Nanobody design against a Desulfobacter Nif11 domain-containing protein

The starting design is a 117-residue nanobody (VHH) that uses its framework face and its CDR loops to sit against a largely helical patch of a Nif11 domain-containing protein from Desulfobacter. Structures and binding outcomes here are all computed, and none comes from experiment. Residues are numbered sequentially along each chain, not by an antibody scheme.

Target sequence: MTIQNAINFIRQAQHDNDFRSKLVKADTSQIRQEILDQNDLIFTPEEFEEAYSLTLFKCQHQENADALMAFRMWWIMLYRSPDSGVTSP

Starting nanobody: QVQLQESGGGLVQPGGSLRLSCAASGSSISSYILGWYRQAPGKQRELVAAITRSGRTDYADSVKGRFTISRDNAKNTVYLQMNSLKPEDTAVYYCTALYLMSGERYWGQGTQVTVSS

A model of the two together, with the target as the first chain:
Amino acid sequence: MTIQNAINFIRQAQHDNDFRSKLVKADTSQIRQEILDQNDLIFTPEEFEEAYSLTLFKCQHQENADALMAFRMWWIMLYRSPDSGVTSP
Amino acid sequence: QVQLQESGGGLVQPGGSLRLSCAASGSSISSYILGWYRQAPGKQRELVAAITRSGRTDYADSVKGRFTISRDNAKNTVYLQMNSLKPEDTAVYYCTALYLMSGERYWGQGTQVTVSS
């Protein structure tokens, strides 16, 4: 687990539709984690936020910053999704 | 809001060293990602170095091993130690701070660094 893995994840997942599709199709967080592991992209939520902040700091154009902020929201919603569609009471 | 004031720029010979300082006021820097950008005449502004709230650093490839960013939250100051300076390091250096909770970015006025051959 490293911040560099999270940086690499952001870079790959922003621009790779097939990779995003595999992550969305994962039925559980464990399957999603296995997909990340197979790509050497293991990181913690804290490491993701650090990587996001560094990546955002490097954006010089508002368009790229807006896209990155939207990507962060997508990932947060995905990784916080309940397994099998269960919602909390 | 944070206000940023750079200092320490100047004229230096190739191979020399300079230490840039960026004094912050109006807010504690502990809540910000801090860094340095530079802009040479006729070029786009480019990242030099960044330091996160936890102290993790990132550098442009062109300065790795020669420049060191650091932060001193007690003095509300961020530093850029520049060693082994080259003529291509000549630029205006800008201190910048990013507040992650709002996404707002603040810039200093810039300080000139000139490395003459």

The binder's Ile33, Tyr37, Leu47, Ala50, Thr96, Leu98 and Arg105 gather around the target's Phe57. On one side, CDR2 reaches the target's Ile3, Glu50, Leu54 and Lys58, while CDR3 lies against the target's Ser53 and Leu56. Framework residues Tyr37 and Arg45 meet the target's Gln60, in the loop beyond the helix. Each mutant carries one or more swaps in the binder and is compared with the current lead, initially this design.

1. Gly35→Met changes a CDR1 residue that only grazes the target's Phe57. Predicted binding is weaker, and the mutant cannot be placed on the target with confidence. Glycine has no side chain, so methionine probably fills space that the aromatic ring needs.

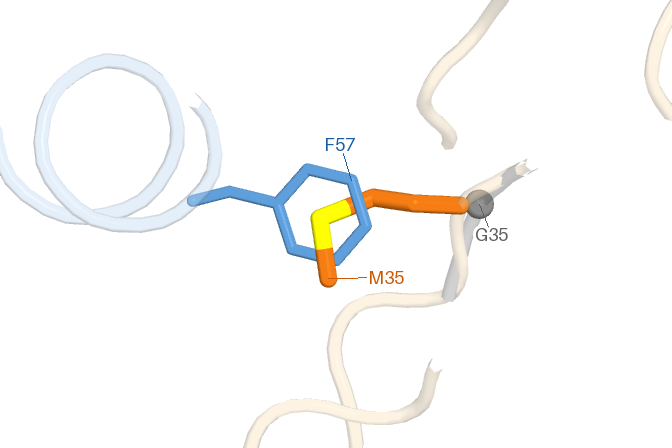
Gly35→Met, overlaid on the starting design's pose near the target's Phe57, with the old side chain gray, the new one orange and target residues blue. The close-ups each come from a single predicted structure, whose polar contacts are dashed; the text follows the consensus of the predictions, so the two can differ.

2. Arg105→Asn replaces a CDR3 side chain that lies against the target's Phe57 and hydrogen-bonds to its backbone. The swap weakens predicted binding and leaves no reliable pose. Asparagine can donate hydrogen bonds, but it is likely too short to reach that backbone or cover the ring.

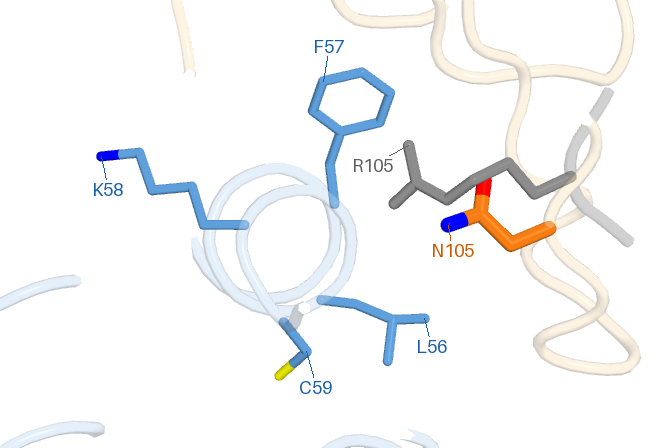
Arg105→Asn beside the target's Leu56, Phe57, Lys58 and Cys59.

3. Thr52→Arg alters a CDR2 residue that hydrogen-bonds to the target's Glu50 and rests on its Leu54. Predicted binding is about the same, so the lead stands. Arginine forms a salt bridge with Glu50, bonds to its backbone and touches the target's Ser53. Elsewhere, the binder's Arg105 gains a bond to the target's Cys59 backbone, while the binder's Asp58 meets Leu54 but loses its salt bridge to the target's Lys58. Gains and losses may cancel.

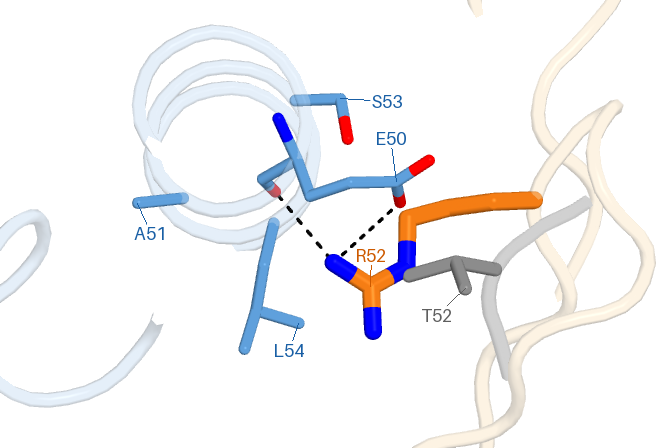
Thr52→Arg with the target's Glu50, Ala51, Ser53 and Leu54.

4. Ala50→Gly removes a CDR2 methyl group that presses on the target's Phe57. There is little change in predicted binding, and the swap is not kept. Glycine hardly reaches the ring, which suggests that the methyl contributes little.

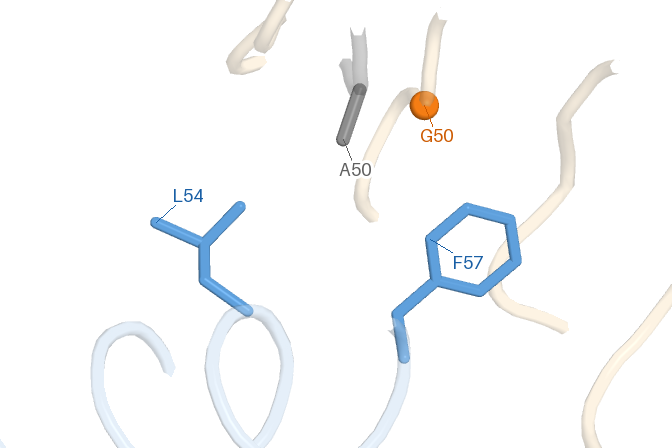
Ala50→Gly near the target's Leu54 and Phe57.

5. Leu100→Lys puts a charge where CDR3 leans on the target's Ser53. Predicted binding holds level, and leucine stays. Lysine only brushes the target's Tyr52 and Ser53, so leucine's packing here seems dispensable.

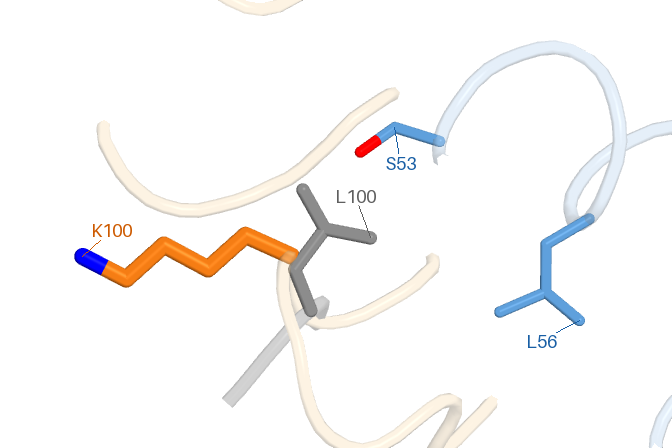
Leu100→Lys near the target's Ser53 and Leu56.

6. Leu34→Pro and Thr52→Ala come together. Leu34, in CDR1, scarcely meets the target's Phe57, while Thr52 bonds to the target's Glu50 and contacts its Leu54. This mutant has weaker predicted binding and no dependable pose. Proline could distort the strand near Phe57, and alanine cannot make threonine's side-chain hydrogen bond, but the two effects cannot be separated.

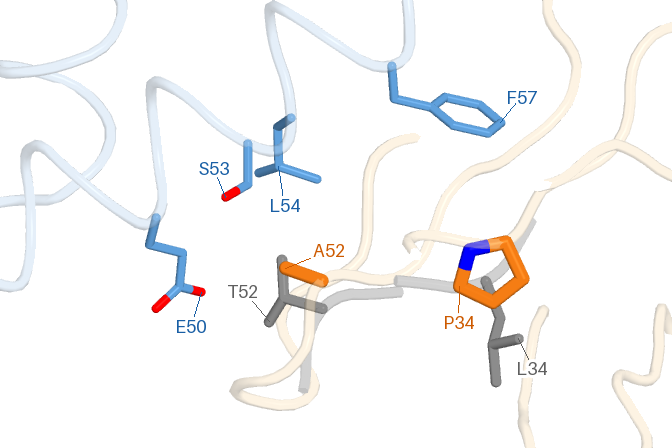
Leu34→Pro and Thr52→Ala with the target's Glu50, Ser53, Leu54 and Phe57.

7. Arg105→Ile puts a branched hydrocarbon in place of the arginine that covers the target's Phe57 and bonds to its backbone. Binding is predicted to be weaker, with the placement uncertain. Since neither polar asparagine nor nonpolar isoleucine substitutes, the position probably needs length and a hydrogen-bond donor together.

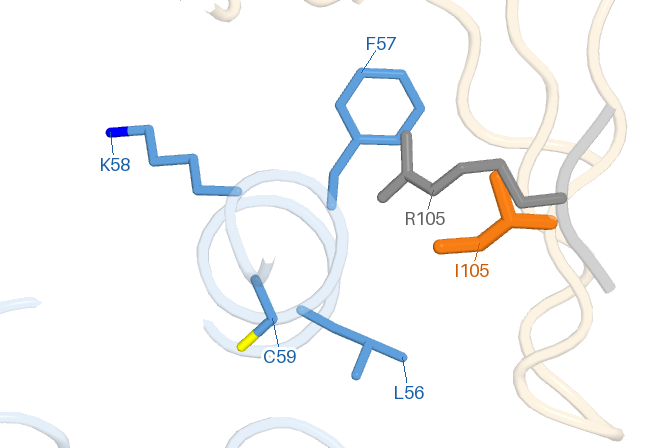
Arg105→Ile beside the target's Leu56, Phe57, Lys58 and Cys59.

8. Asp58→Ala removes the CDR2 carboxylate that sits against the target's Lys58 in a salt bridge. Predicted binding barely moves, and the lead is unchanged. Alanine makes only glancing contact with the target's Leu54. The bridge may be worth little because water competes for both charges.

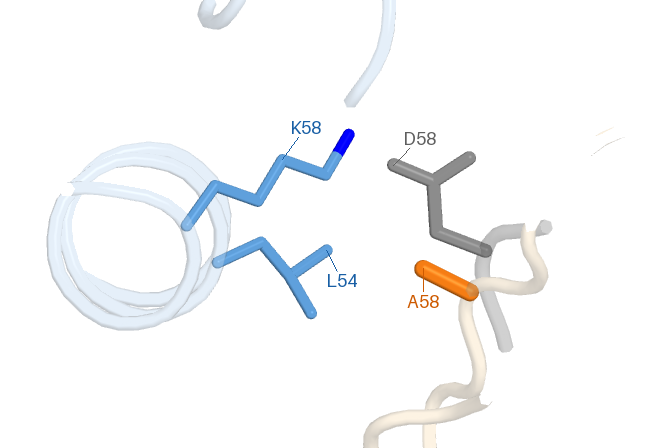
Asp58→Ala near the target's Leu54 and Lys58.

9. Arg56→Ile changes the CDR2 residue that rests on the target's Ile3. Predicted binding is stronger, and this mutant becomes the current lead. The new side chain touches the same Ile3. A compact nonpolar group plausibly suits that partner better than a flexible, charged one.

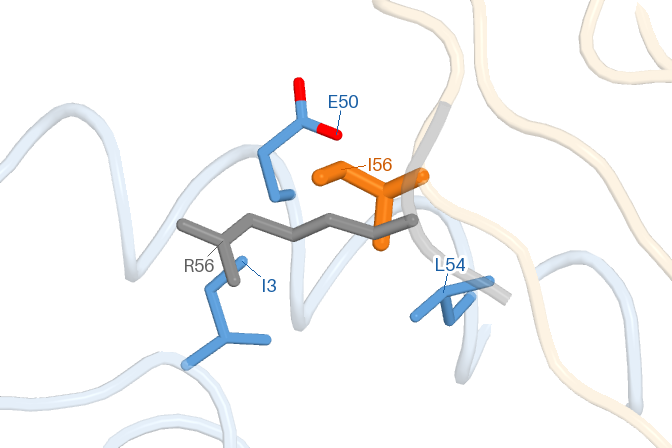
Arg56→Ile with the target's Ile3, Glu50 and Leu54.

10. Thr52→Glu brings an acid to the position that bonds to the target's Glu50 and touches its Leu54. Against the new lead, predicted binding is weaker. Glutamate keeps the Leu54 contact but sits close to Glu50, and the binder's Ile56 leaves the target's Ile3 for Glu50. Repulsion between the acids is the likely cause, perhaps compounded by that lost nonpolar contact.

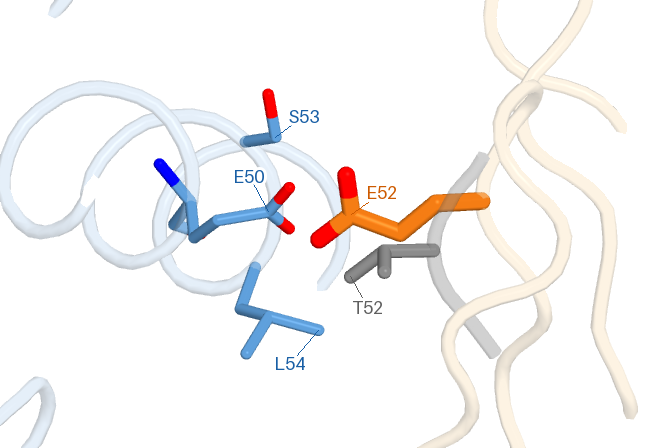
Thr52→Glu with the target's Glu50, Ser53 and Leu54.

11. Ile33→Thr shrinks a CDR1 side chain that contacts the target's Ser53 and Phe57. The result is stronger predicted binding, and Thr33 joins Ile56 in the lead. Threonine keeps Phe57 and gives up Ser53, while the binder's Thr52 gains packing against the target's Glu50. A smaller residue may let the neighboring loop settle against the helix.

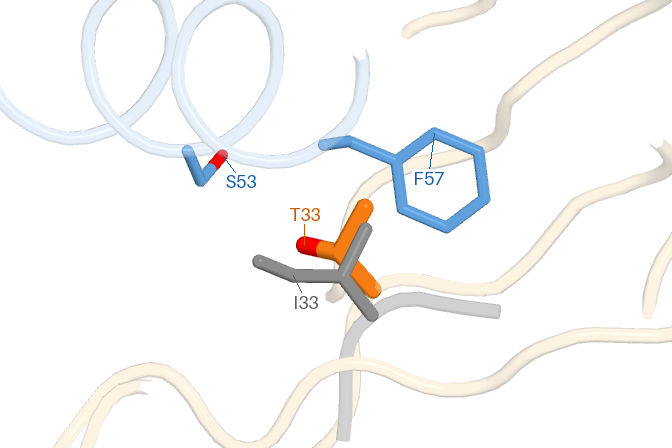
Ile33→Thr beside the target's Ser53 and Phe57.

12. Met101→Ala shortens a CDR3 residue with no consistent target contact. Predicted binding is essentially unchanged, and methionine is retained. Alanine makes no steady contact either, as fits a position that is off the interface in this lead.

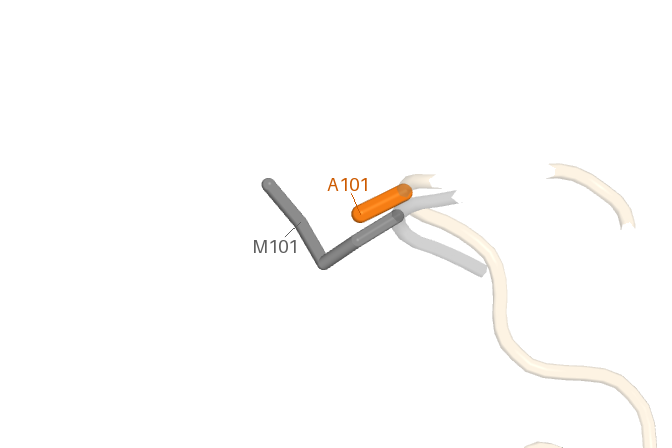
Met101→Ala, with no target residue close enough to draw.

13. Arg53→Ser and Leu100→Pro are made together. Arg53, in CDR2, has no lasting target contact, while Leu100 by now lies against the target's Tyr52 and Ser53. The pair makes predicted binding stronger, and both swaps enter the lead. The binder's new Ser53 still has no steady partner. Pro100 keeps leucine's contacts and adds a hydrogen bond from its backbone to Tyr52, and the binder's Met101 now reaches the target's Arg72. Proline may hold CDR3 in a helpful shape, but neither swap is tested alone, so the credit cannot be assigned.

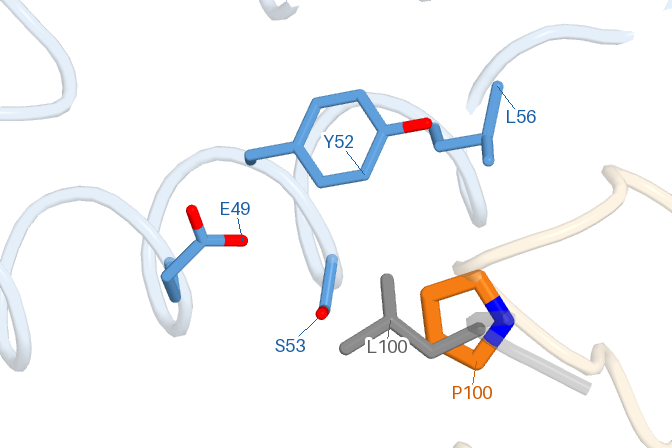
Leu100→Pro with the target's Glu49, Tyr52, Ser53 and Leu56.

14. Glu104→Arg reverses the charge of a CDR3 residue that has no regular partner on the target. The mutant matches the lead in predicted binding and is not adopted. Arginine finds no partner either, so charge here appears to matter little.

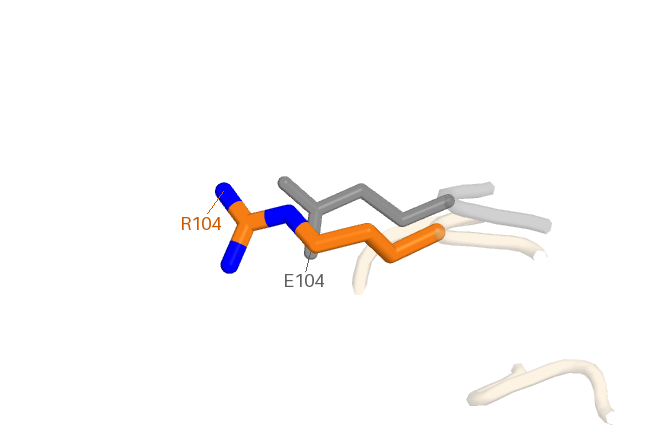
Glu104→Arg, with no target residue near enough to show.

15. Ser102→Thr adds a methyl group to a CDR3 residue that just skims the target's Met69. Predicted binding stays much the same, and serine remains. Threonine's contact is equally faint, so the extra methyl probably buries little surface.

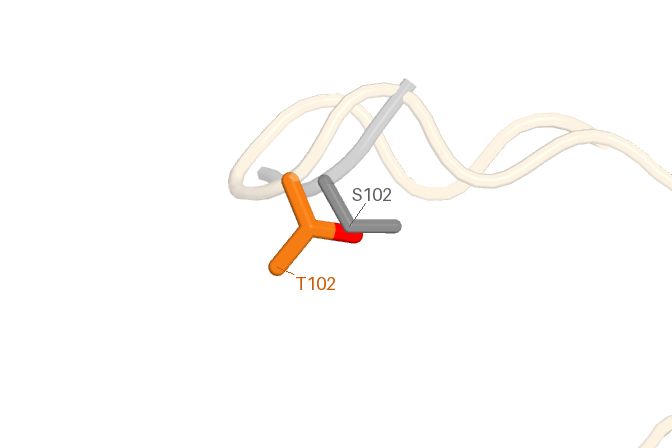
Ser102→Thr, shown without target residues because none is close enough.

16. Thr33→Val exchanges a hydroxyl for a methyl in a side chain that touches the target's Phe57. No clear difference in predicted binding follows, so threonine stays. Valine contacts both Phe57 and the target's Ser53, as isoleucine did. The earlier gain therefore seems to come from smaller size, more than from the hydroxyl or from releasing Ser53.

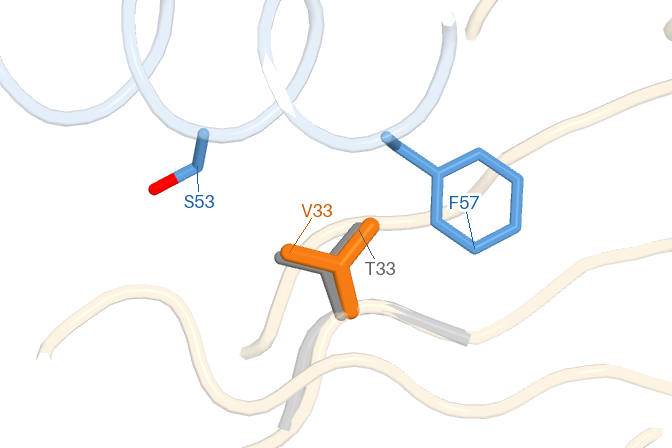
Thr33→Val beside the target's Ser53 and Phe57.

17. Thr52→Lys places a positive charge at the position that bonds to the target's Glu50 and rests on its Leu54. Predicted binding is far weaker, and no trustworthy pose emerges. Charge alone does not explain this, since arginine was tolerated in the starting design. Lysine may be unable to match arginine's hydrogen bonding, or the swaps made since may leave less room for a long side chain.

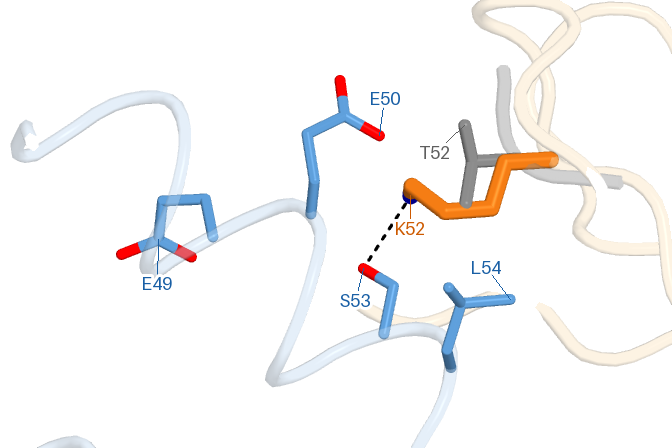
Thr52→Lys with the target's Glu49, Glu50, Ser53 and Leu54.

18. Gly35→Asp and Ala50→Pro change two small residues by the target's Phe57, which the glycine grazes and the alanine presses on. Together they make predicted binding far weaker, with no well-defined placement. Aspartate may crowd the ring, as methionine probably did, while burying a charge, and proline may disturb the strand. Either or both could be responsible.

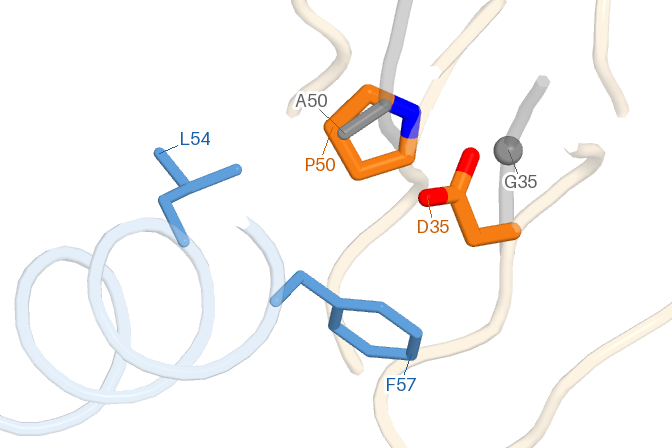
Gly35→Asp and Ala50→Pro near the target's Leu54 and Phe57.

The best design overall is mutant 13, which carries Ile33→Thr, Arg53→Ser, Arg56→Ile and Leu100→Pro. Its predicted binding is far stronger than that of the starting design, although confidence in the modelled interface is only moderate.

Final nanobody: QVQLQESGGGLVQPGGSLRLSCAASGSSISSYTLGWYRQAPGKQRELVAAITSSGITDYADSVKGRFTISRDNAKNTVYLQMNSLKPEDTAVYYCTALYPMSGERYWGQGTQVTVSS

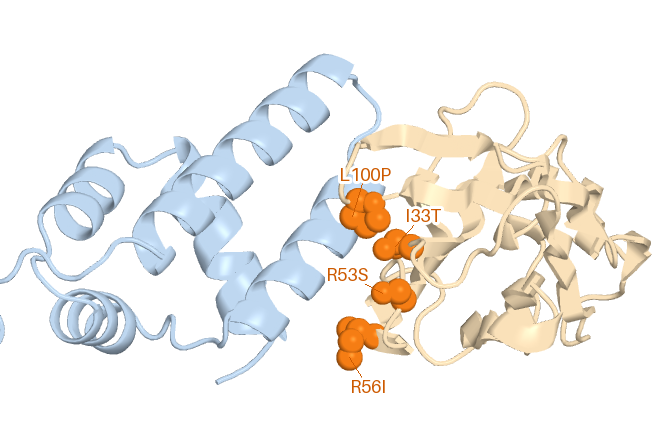
The final complex, with the target pale blue, the binder pale orange and the side chains that differ from the start as orange spheres.

The predictions favor a binder that encloses the target's Phe57 without crowding it. On the binder, that means glycine at 35, a small branched residue such as threonine or valine at 33, and alanine or glycine at 50. Arg105 is the favored residue for covering the ring and bonding to the target's backbone, which it does at Leu56 and Phe57 in the final design. The binder's Tyr37, Leu47, Thr96 and Leu98 complete the enclosure, and its Arg45 backbone bonds to the target's Gln60, though none of these is varied.

Around that center, the predictions favor nonpolar isoleucine at binder position 56 against the target's Ile3, and threonine at 52, which joins the untested Ser54 in bonding to the target's Glu50. The binder's Pro100, against the target's Tyr52 and Ser53, is supported only in combination with Arg53→Ser. The Asp58 salt bridge appears optional, and the swaps tried at 101, 102 and 104 make little difference, although Met101 is tested only before it meets the target's Arg72.

The changes to avoid, by these predictions, are bulk at binder position 35, shorter replacements for Arg105, and glutamate or lysine at 52. Proline at 34 or 50 is also suspect, though each appears only alongside another swap.